Client: The residue that stands out at this site is an arginine on a target helix, with more arginines and lysines along the same face. The target is a glyoxalase/bleomycin resistance/dioxygenase family protein from Zooshikella. What meets that arginine at the start?

Target sequence: MYTLNAVRIFTYNFNRALDFYKHQLGLPVENVNMEAQFAVFNTGETKLVLETISGDALDKSQFIGRFTGISLIVKDMRKTLRRLKRKHVKLHSAPEKLEDGVKLIHVYDPDQNILTLVSPH
Starting binder sequence: SSSDENRIPMDEAEIDAFDDALAAAYNALDFDGARAVLAAAGYSPDDIEVFKDGDGNIVSVAVRDADGEIIAYLPFWEIDEEFVRRLLQ

In silico complex, binder last:
Amino acid sequence: MYTLNAVRIFTYNFNRALDFYKHQLGLPVENVNMEAQFAVFNTGETKLVLETISGDALDKSQFIGRFTGISLIVKDMRKTLRRLKRKHVKLHSAPEKLEDGVKLIHVYDPDQNILTLVSPH
Amino acid sequence: SSSDENRIPMDEAEIDAFDDALAAAYNALDFDGARAVLAAAGYSPDDIEVFKDGDGNIVSVAVRDADGEIIAYLPFWEIDEEFVRRLLQ
Repeated sequence: MYTLNAVRIFTYNFNRALDFYKHQLGLPVENVNMEAQFAVFNTGETKLVLETISGDALDKSQFIGRFTGISLIVKDMRKTLRRLKRKHVKLHSAPEKLEDGVKLIHVYDPDQNILTLVSPH
Repeated sequence: SSSDENRIPMDEAEIDAFDDALAAAYNALDFDGARAVLAAAGYSPDDIEVFKDGDGNIVSVAVRDADGEIIAYLPFWEIDEEFVRRLLQ
């Protein structure tokens, strides 16, 4: 049996990305290593890990500026949208409400990585 | 138009309560309740900012404080367009 341990997000600029996930998105911080330029956010049993890409990567576009496939559950989409607007978080596209009542939005981080926020109700 | 000097500064907990009360009034189609929530914080219906898509459909409404920061937000699935139009009259 496999258990999902962590999902990883990459950045060219650790300080800017750390500020986004910690303060703009409001994720609880579990660990920050400023010298190694990585951070771990508490997203429940699975961790969200922010990592800085060194300049030696052969094709850095593979890691950054894409739909990450990461989906985070939010308890209240209205309050989440209010927070995101107050924090000037850019949406990738218009908010959606699916036929089953599920609501979702796609948000850009500072490296143009795209995360999905989902409210099941 | 409202007066910025009448707007009451609020902390995060007060903003949450204001936003919840305003959303509840909108969801109940309660005009007097919506006006009362706004007035209690020194706002008026004129302070409601309406966002529209390219076809003119209302896609959200917001209220901003004196610093221009959003303190209440209603996405399209919580909006009754007739209620918003009547509230702004």

Consultant: It is the target's R78, and the binder surrounds it with acids. On binder helix 1, D19 and D20 both form salt bridges with it, and so does E78 from a loop. The same helix reaches further basic residues: D20 pairs with the target's K79, D16 and D19 with its R82, and E12 with its R86. Beside this charged strip, the binder's Y73 lies against the target's L81, R82 and K85, P75 covers R78 and L81, and W77 sits among M77, L81, P95, K97 and K103. The binder's I70 rests on K85, and its backbone hydrogen-bonds to R86. All of these structures and rankings are calculated; none has been measured in a laboratory.

Client: Take A23Y first. A23 is on binder helix 1, where its small side chain touches the target's R78. What does tyrosine do there?

Consultant: The mutant is predicted to be beneficial, so A23Y is carried forward. Y23 still packs against the target's R78, and a likely reason for the gain is that a broad aromatic ring covers more of the arginine than a methyl group can. Elsewhere, the binder's E69 gains a hydrogen bond to the target's H88, while E78 loses its salt bridge with R78.

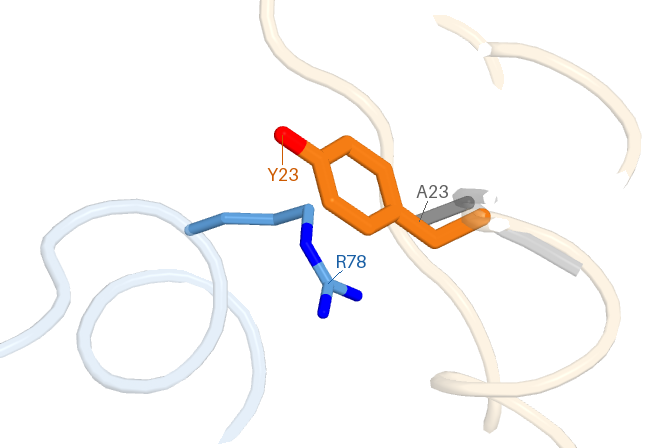
Close-up of A23Y beside the target's R78, with the old side chain in gray, the new one in orange and the target in blue. Each close-up shows one of several predicted models, with close polar atoms joined by dashes; the text follows the consensus of the predictions, so the two can differ.

Client: Next is a mutant with four replacements: I15L and Y23A on helix 1, L38V on helix 2 and Y73F on strand 3. I15 touches the target's R82, Y23 its R78, and Y73 its L81, R82 and K85. L38 has no steady contact.

Consultant: It ranks far lower, and the best design so far stays unchanged. The model no longer places this binder on the target with confidence, so the new contacts can't be read. Two of the replacements trim side chains at the interface, but nothing here separates the four, and none can be blamed alone.

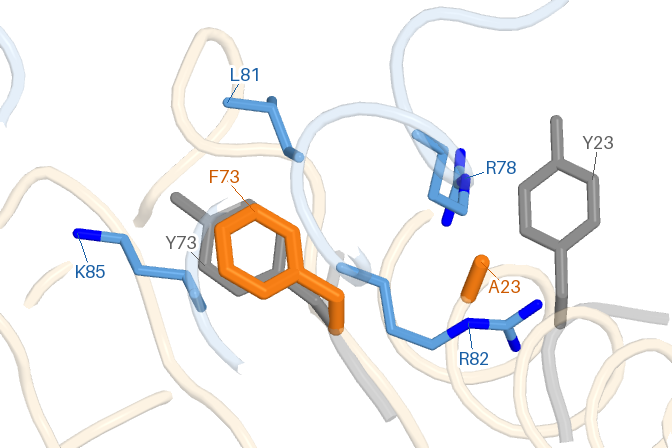
Close-up of Y73F and Y23A with the target's R78, L81, R82 and K85.

Client: What about E78D alone? The loop residue E78 has had no steady partner since A23Y came in.

Consultant: The replacement is predicted to be neutral, and it is not kept. D78 only grazes the target's R78, and the binder's F76 gains contact with P95. Aspartate keeps the negative charge on a shorter side chain, so a small effect is reasonable at a position that holds little.

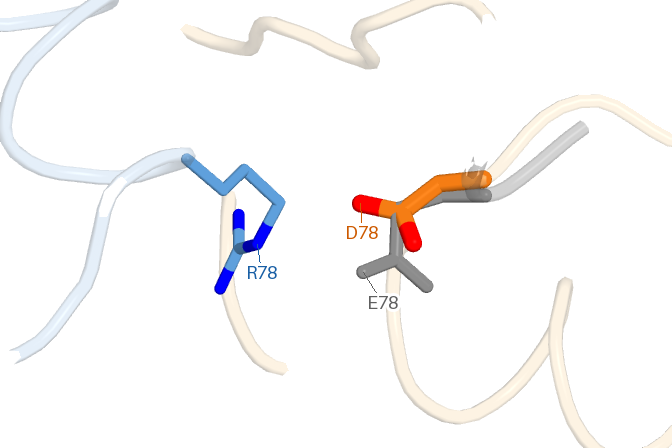
Close-up of E78D beside the target's R78.

Client: R86E reverses a charge on binder helix 3. This is the binder's own R86, not the target's, and it has no steady contact with the target.

Consultant: Predicted affinity is about the same, and the replacement is set aside. Neither the arginine nor the glutamate reaches the target, which probably explains why even a full charge reversal matters so little here.

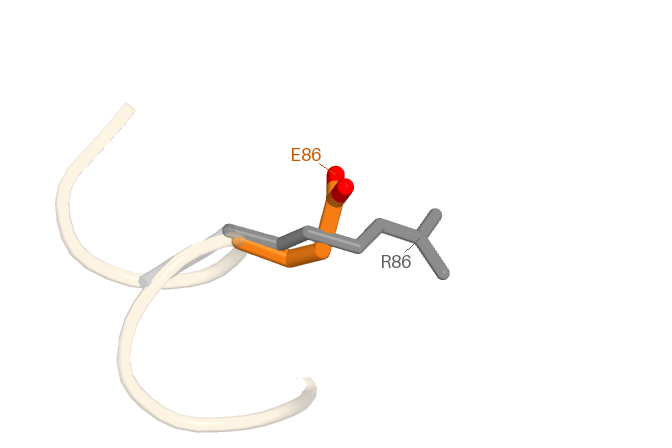
Close-up of R86E, with no target residue close enough to be drawn.

Client: D16E lengthens an acid on helix 1. D16 currently pairs with the target's K79 and R82.

Consultant: No real change is expected in affinity, and D16 stays. E16 keeps the salt bridge with K79 but loses the one with R82, while the binder's D65 picks up a salt bridge with the target's R86. The negative charge is retained, which may be why the ranking holds.

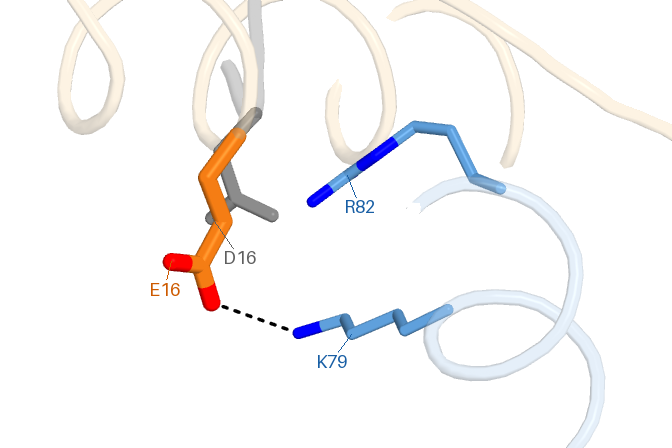
Close-up of D16E with the target's K79 and R82.

Client: I71W puts a large aromatic on strand 3, where I71 lightly touches the target's R82 and R86.

Consultant: This replacement is predicted to be strongly deleterious, and it is dropped. The computed complex loses any dependable placement. Tryptophan is much bulkier than isoleucine, so the likeliest reading is that this spot has no room for it.

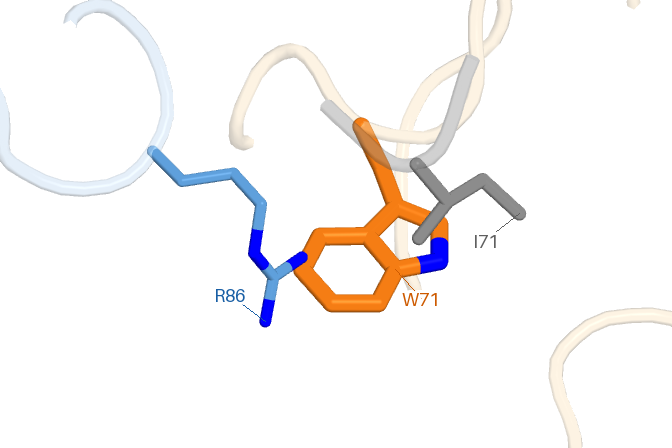
Close-up of I71W laid onto the earlier design's pose, with the target's R86.

Client: Another mutant combines Y23A on helix 1, A40E on helix 2, I71V on strand 3 and W77F in the loop. W77 has the widest set of contacts: the target's M77, L81, P95, K97 and K103. A40 has none that is steady.

Consultant: It ranks far lower, and none of the four is adopted. Again the model finds no reliable way to seat the binder. Phenylalanine is smaller than tryptophan and would probably fill less of that pocket, but the combination doesn't show whether W77F is the cause.

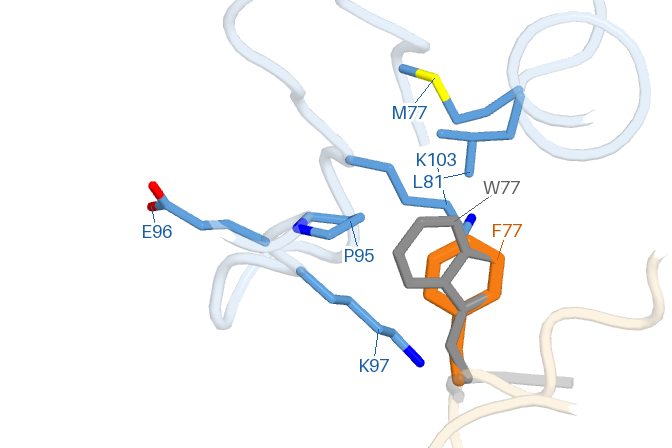
Close-up of W77F laid onto the earlier design's pose, with the target's M77, L81, P95, E96, K97 and K103.

Client: F31L is on helix 2, away from any steady target contact. Does it matter?

Consultant: It is expected to enhance affinity, and F31L joins the best design so far. L31 doesn't touch the target either. The binder's D65 now forms a salt bridge with the target's R86, but the contacts don't show how a replacement at position 31 brings that about, or whether it accounts for the gain.

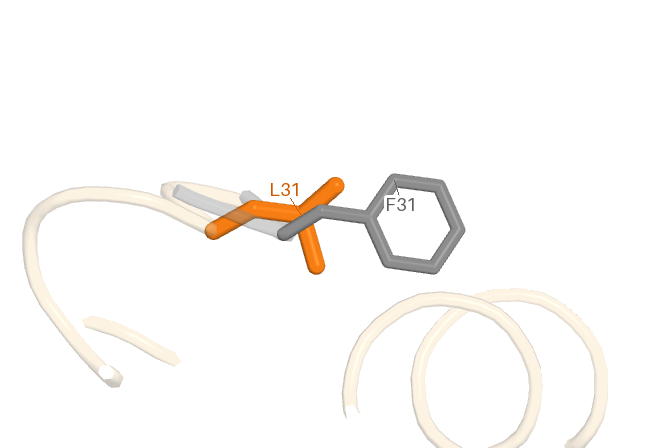
Close-up of F31L, with no target residue close enough to be drawn.

Client: Back to position 23, now with Y23R. The tyrosine packs on the target's R78, and an arginine would bring a positive charge.

Consultant: Predicted affinity is far lower, so Y23 remains. R23 does find a salt bridge with the target's D76 and still lies against R78, and the binder's E78 regains its salt bridge with R78. But two positive charges now sit close together, and that repulsion is the probable cost. The binder's F76 also loses its contact with K97.

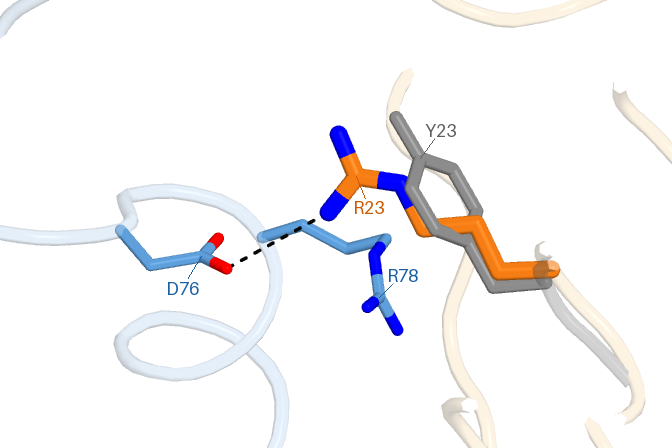
Close-up of Y23R with the target's D76 and R78.

Client: The next mutant carries E12D and Y23M on helix 1, D65S in a loop and Y73H on strand 3. E12 and D65 both pair with the target's R86.

Consultant: It is predicted to be far worse, and nothing from it is kept. Much of the interface survives: D12 still pairs with R86, M23 still packs on R78, and H73 keeps Y73's contacts and adds a backbone hydrogen bond to R78. S65, having no charge, loses the salt bridge with R86, although E69 gains one there. D20's salt bridges with R78 and K79 become just the one with K79, and I70's backbone hydrogen bond to R86 disappears. Fewer charge pairs may contribute, but the four replacements can't be told apart.

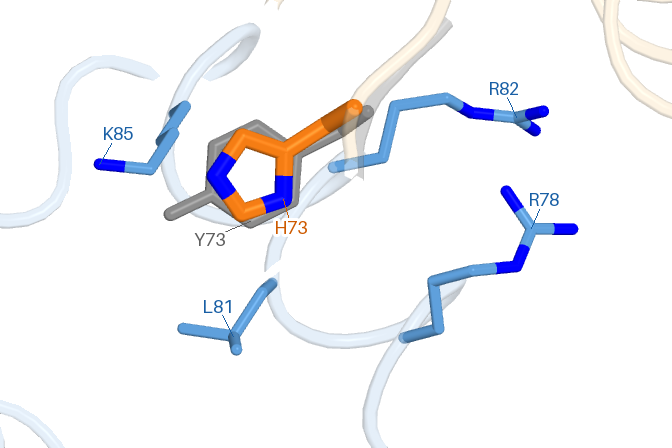
Close-up of Y73H with the target's R78, L81, R82 and K85.

Client: Now Y26F and N27Q on helix 1, L29Q in the loop after it, and E78D again. None of the four positions has a steady target contact.

Consultant: This mutant ranks higher, and all four replacements are carried forward. The contacts don't explain it. F26, Q27 and Q29 stay clear of the target, D78 only brushes R78, and the binder even loses D65's salt bridge with R86 and E69's hydrogen bond to H88. E78D alone is neutral in an earlier background, so the benefit may lie with the other three, singly or together.

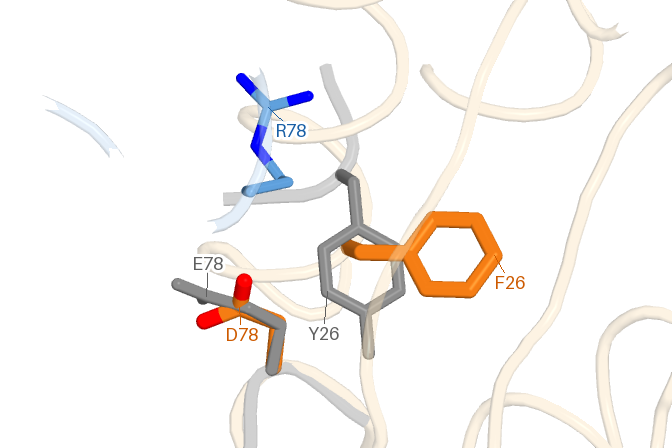
Close-up of E78D and Y26F with the target's R78.

Client: Does D16E behave differently in this new background?

Consultant: It is again predicted to be neutral, and D16 stays. This time E16 keeps both salt bridges, with the target's K79 and R82. Either acid seems to serve, presumably because the charge is what counts.

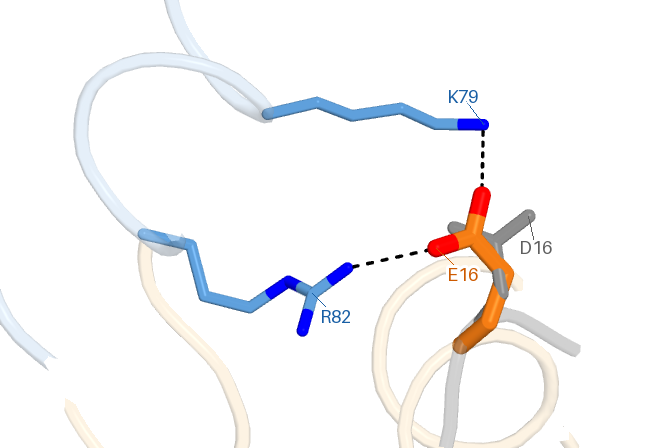
Close-up of D16E with the target's K79 and R82 in the later background.

Client: What of E69Q in a loop, with A72P, Y73M and L74F on strand 3? E69, A72 and L74 make only light contacts, while Y73 packs firmly.

Consultant: The mutant is expected to reduce affinity severely, and it is rejected. The predicted binding arrangement falls apart. Proline often disrupts a strand, so A72P is a plausible contributor, but the other three changes are not excluded.

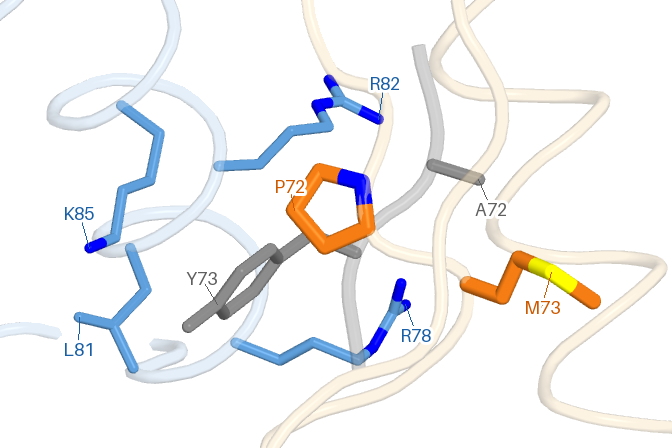
Close-up of Y73M and A72P laid onto the earlier design's pose, with the target's R78, L81, R82 and K85.

Client: D19Y replaces an acid in the middle of the helix 1 strip. D19 pairs with the target's R78 and R82.

Consultant: It ranks far lower, and D19 is retained. The model can't dock this version convincingly. Tyrosine has no negative charge to offer two arginines and is much larger, and either could be the reason.

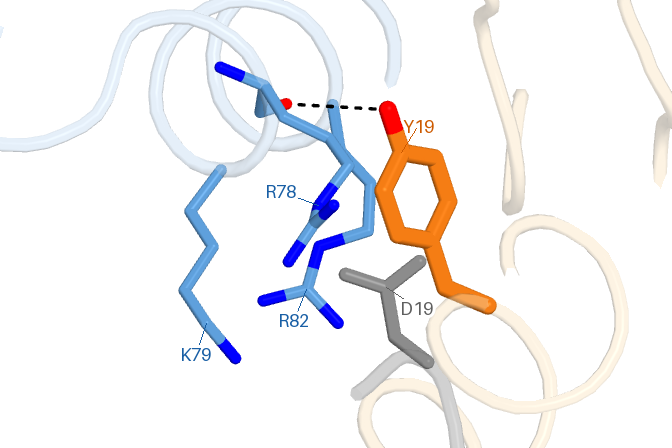
Close-up of D19Y with the target's R78, K79 and R82.

Client: And Y73F alone, which removes only the ring's hydroxyl?

Consultant: Predicted affinity barely moves, and Y73 stays. F73 packs on the same target residues, L81, R82 and K85, so the aromatic ring probably does most of the work.

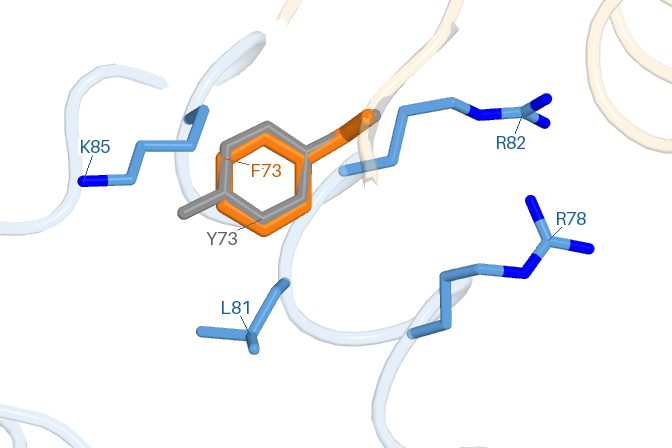
Close-up of Y73F with the target's R78, L81, R82 and K85.

Client: Then D19E and Y23L on helix 1, Y73F on strand 3 and W77Y in the loop, all together.

Consultant: This mutant is predicted to be much worse, and the best design so far stands. No trustworthy pose remains. Y73F is harmless alone, so suspicion shifts to the other three, without settling which.

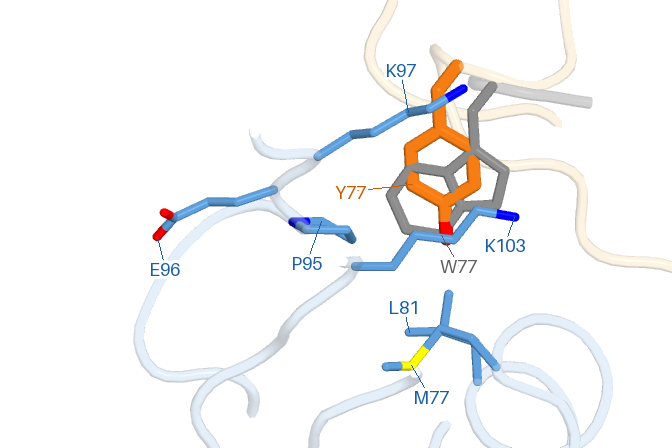
Close-up of W77Y with the target's M77, L81, P95, E96, K97 and K103.

Client: Which design is the overall best?

Consultant: The one carrying A23Y, F31L, Y26F, N27Q, L29Q and E78D, which ranks far higher than the start.

Final binder sequence: SSSDENRIPMDEAEIDAFDDALYAAFQAQDLDGARAVLAAAGYSPDDIEVFKDGDGNIVSVAVRDADGEIIAYLPFWDIDEEFVRRLLQ

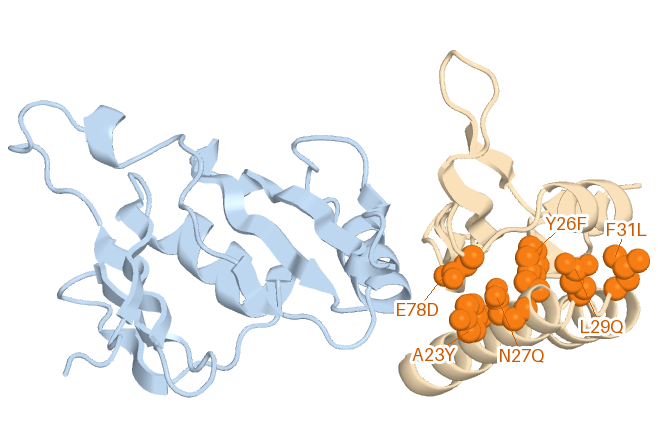
The whole final complex, with the target in pale blue, the binder in pale orange and the side chains that differ from the start as orange spheres.

Client: What does this target want from a binder?

Consultant: The predictions favor a row of acids on one helix facing the target's basic strip: E12 for R86, D16 for K79 and R82, D19 for R78 and R82, and D20 for R78 and K79. Position 16 accepts either acid. At 19, tyrosine is predicted to be very costly, while glutamate is tested only in company.

Next to the acids, the predictions favor aromatic rings. Tyrosine at 23 outranks alanine over R78, and arginine there is strongly disfavored. At 73, tyrosine and phenylalanine do equally well against L81, R82 and K85. W77 fills the widest contact area, and both mutants that replace it rank far lower, though always with other changes. I70 and P75 complete the contact surface but are never varied.

Client: And what should be avoided?

Consultant: Positive charge next to R78, loss of the acid at 19, and tryptophan at 71. Proline at 72 is a suspicion only, since it comes with other changes. Positions away from the target still deserve attention: F31L is predicted to help without touching it, for reasons the contacts leave open.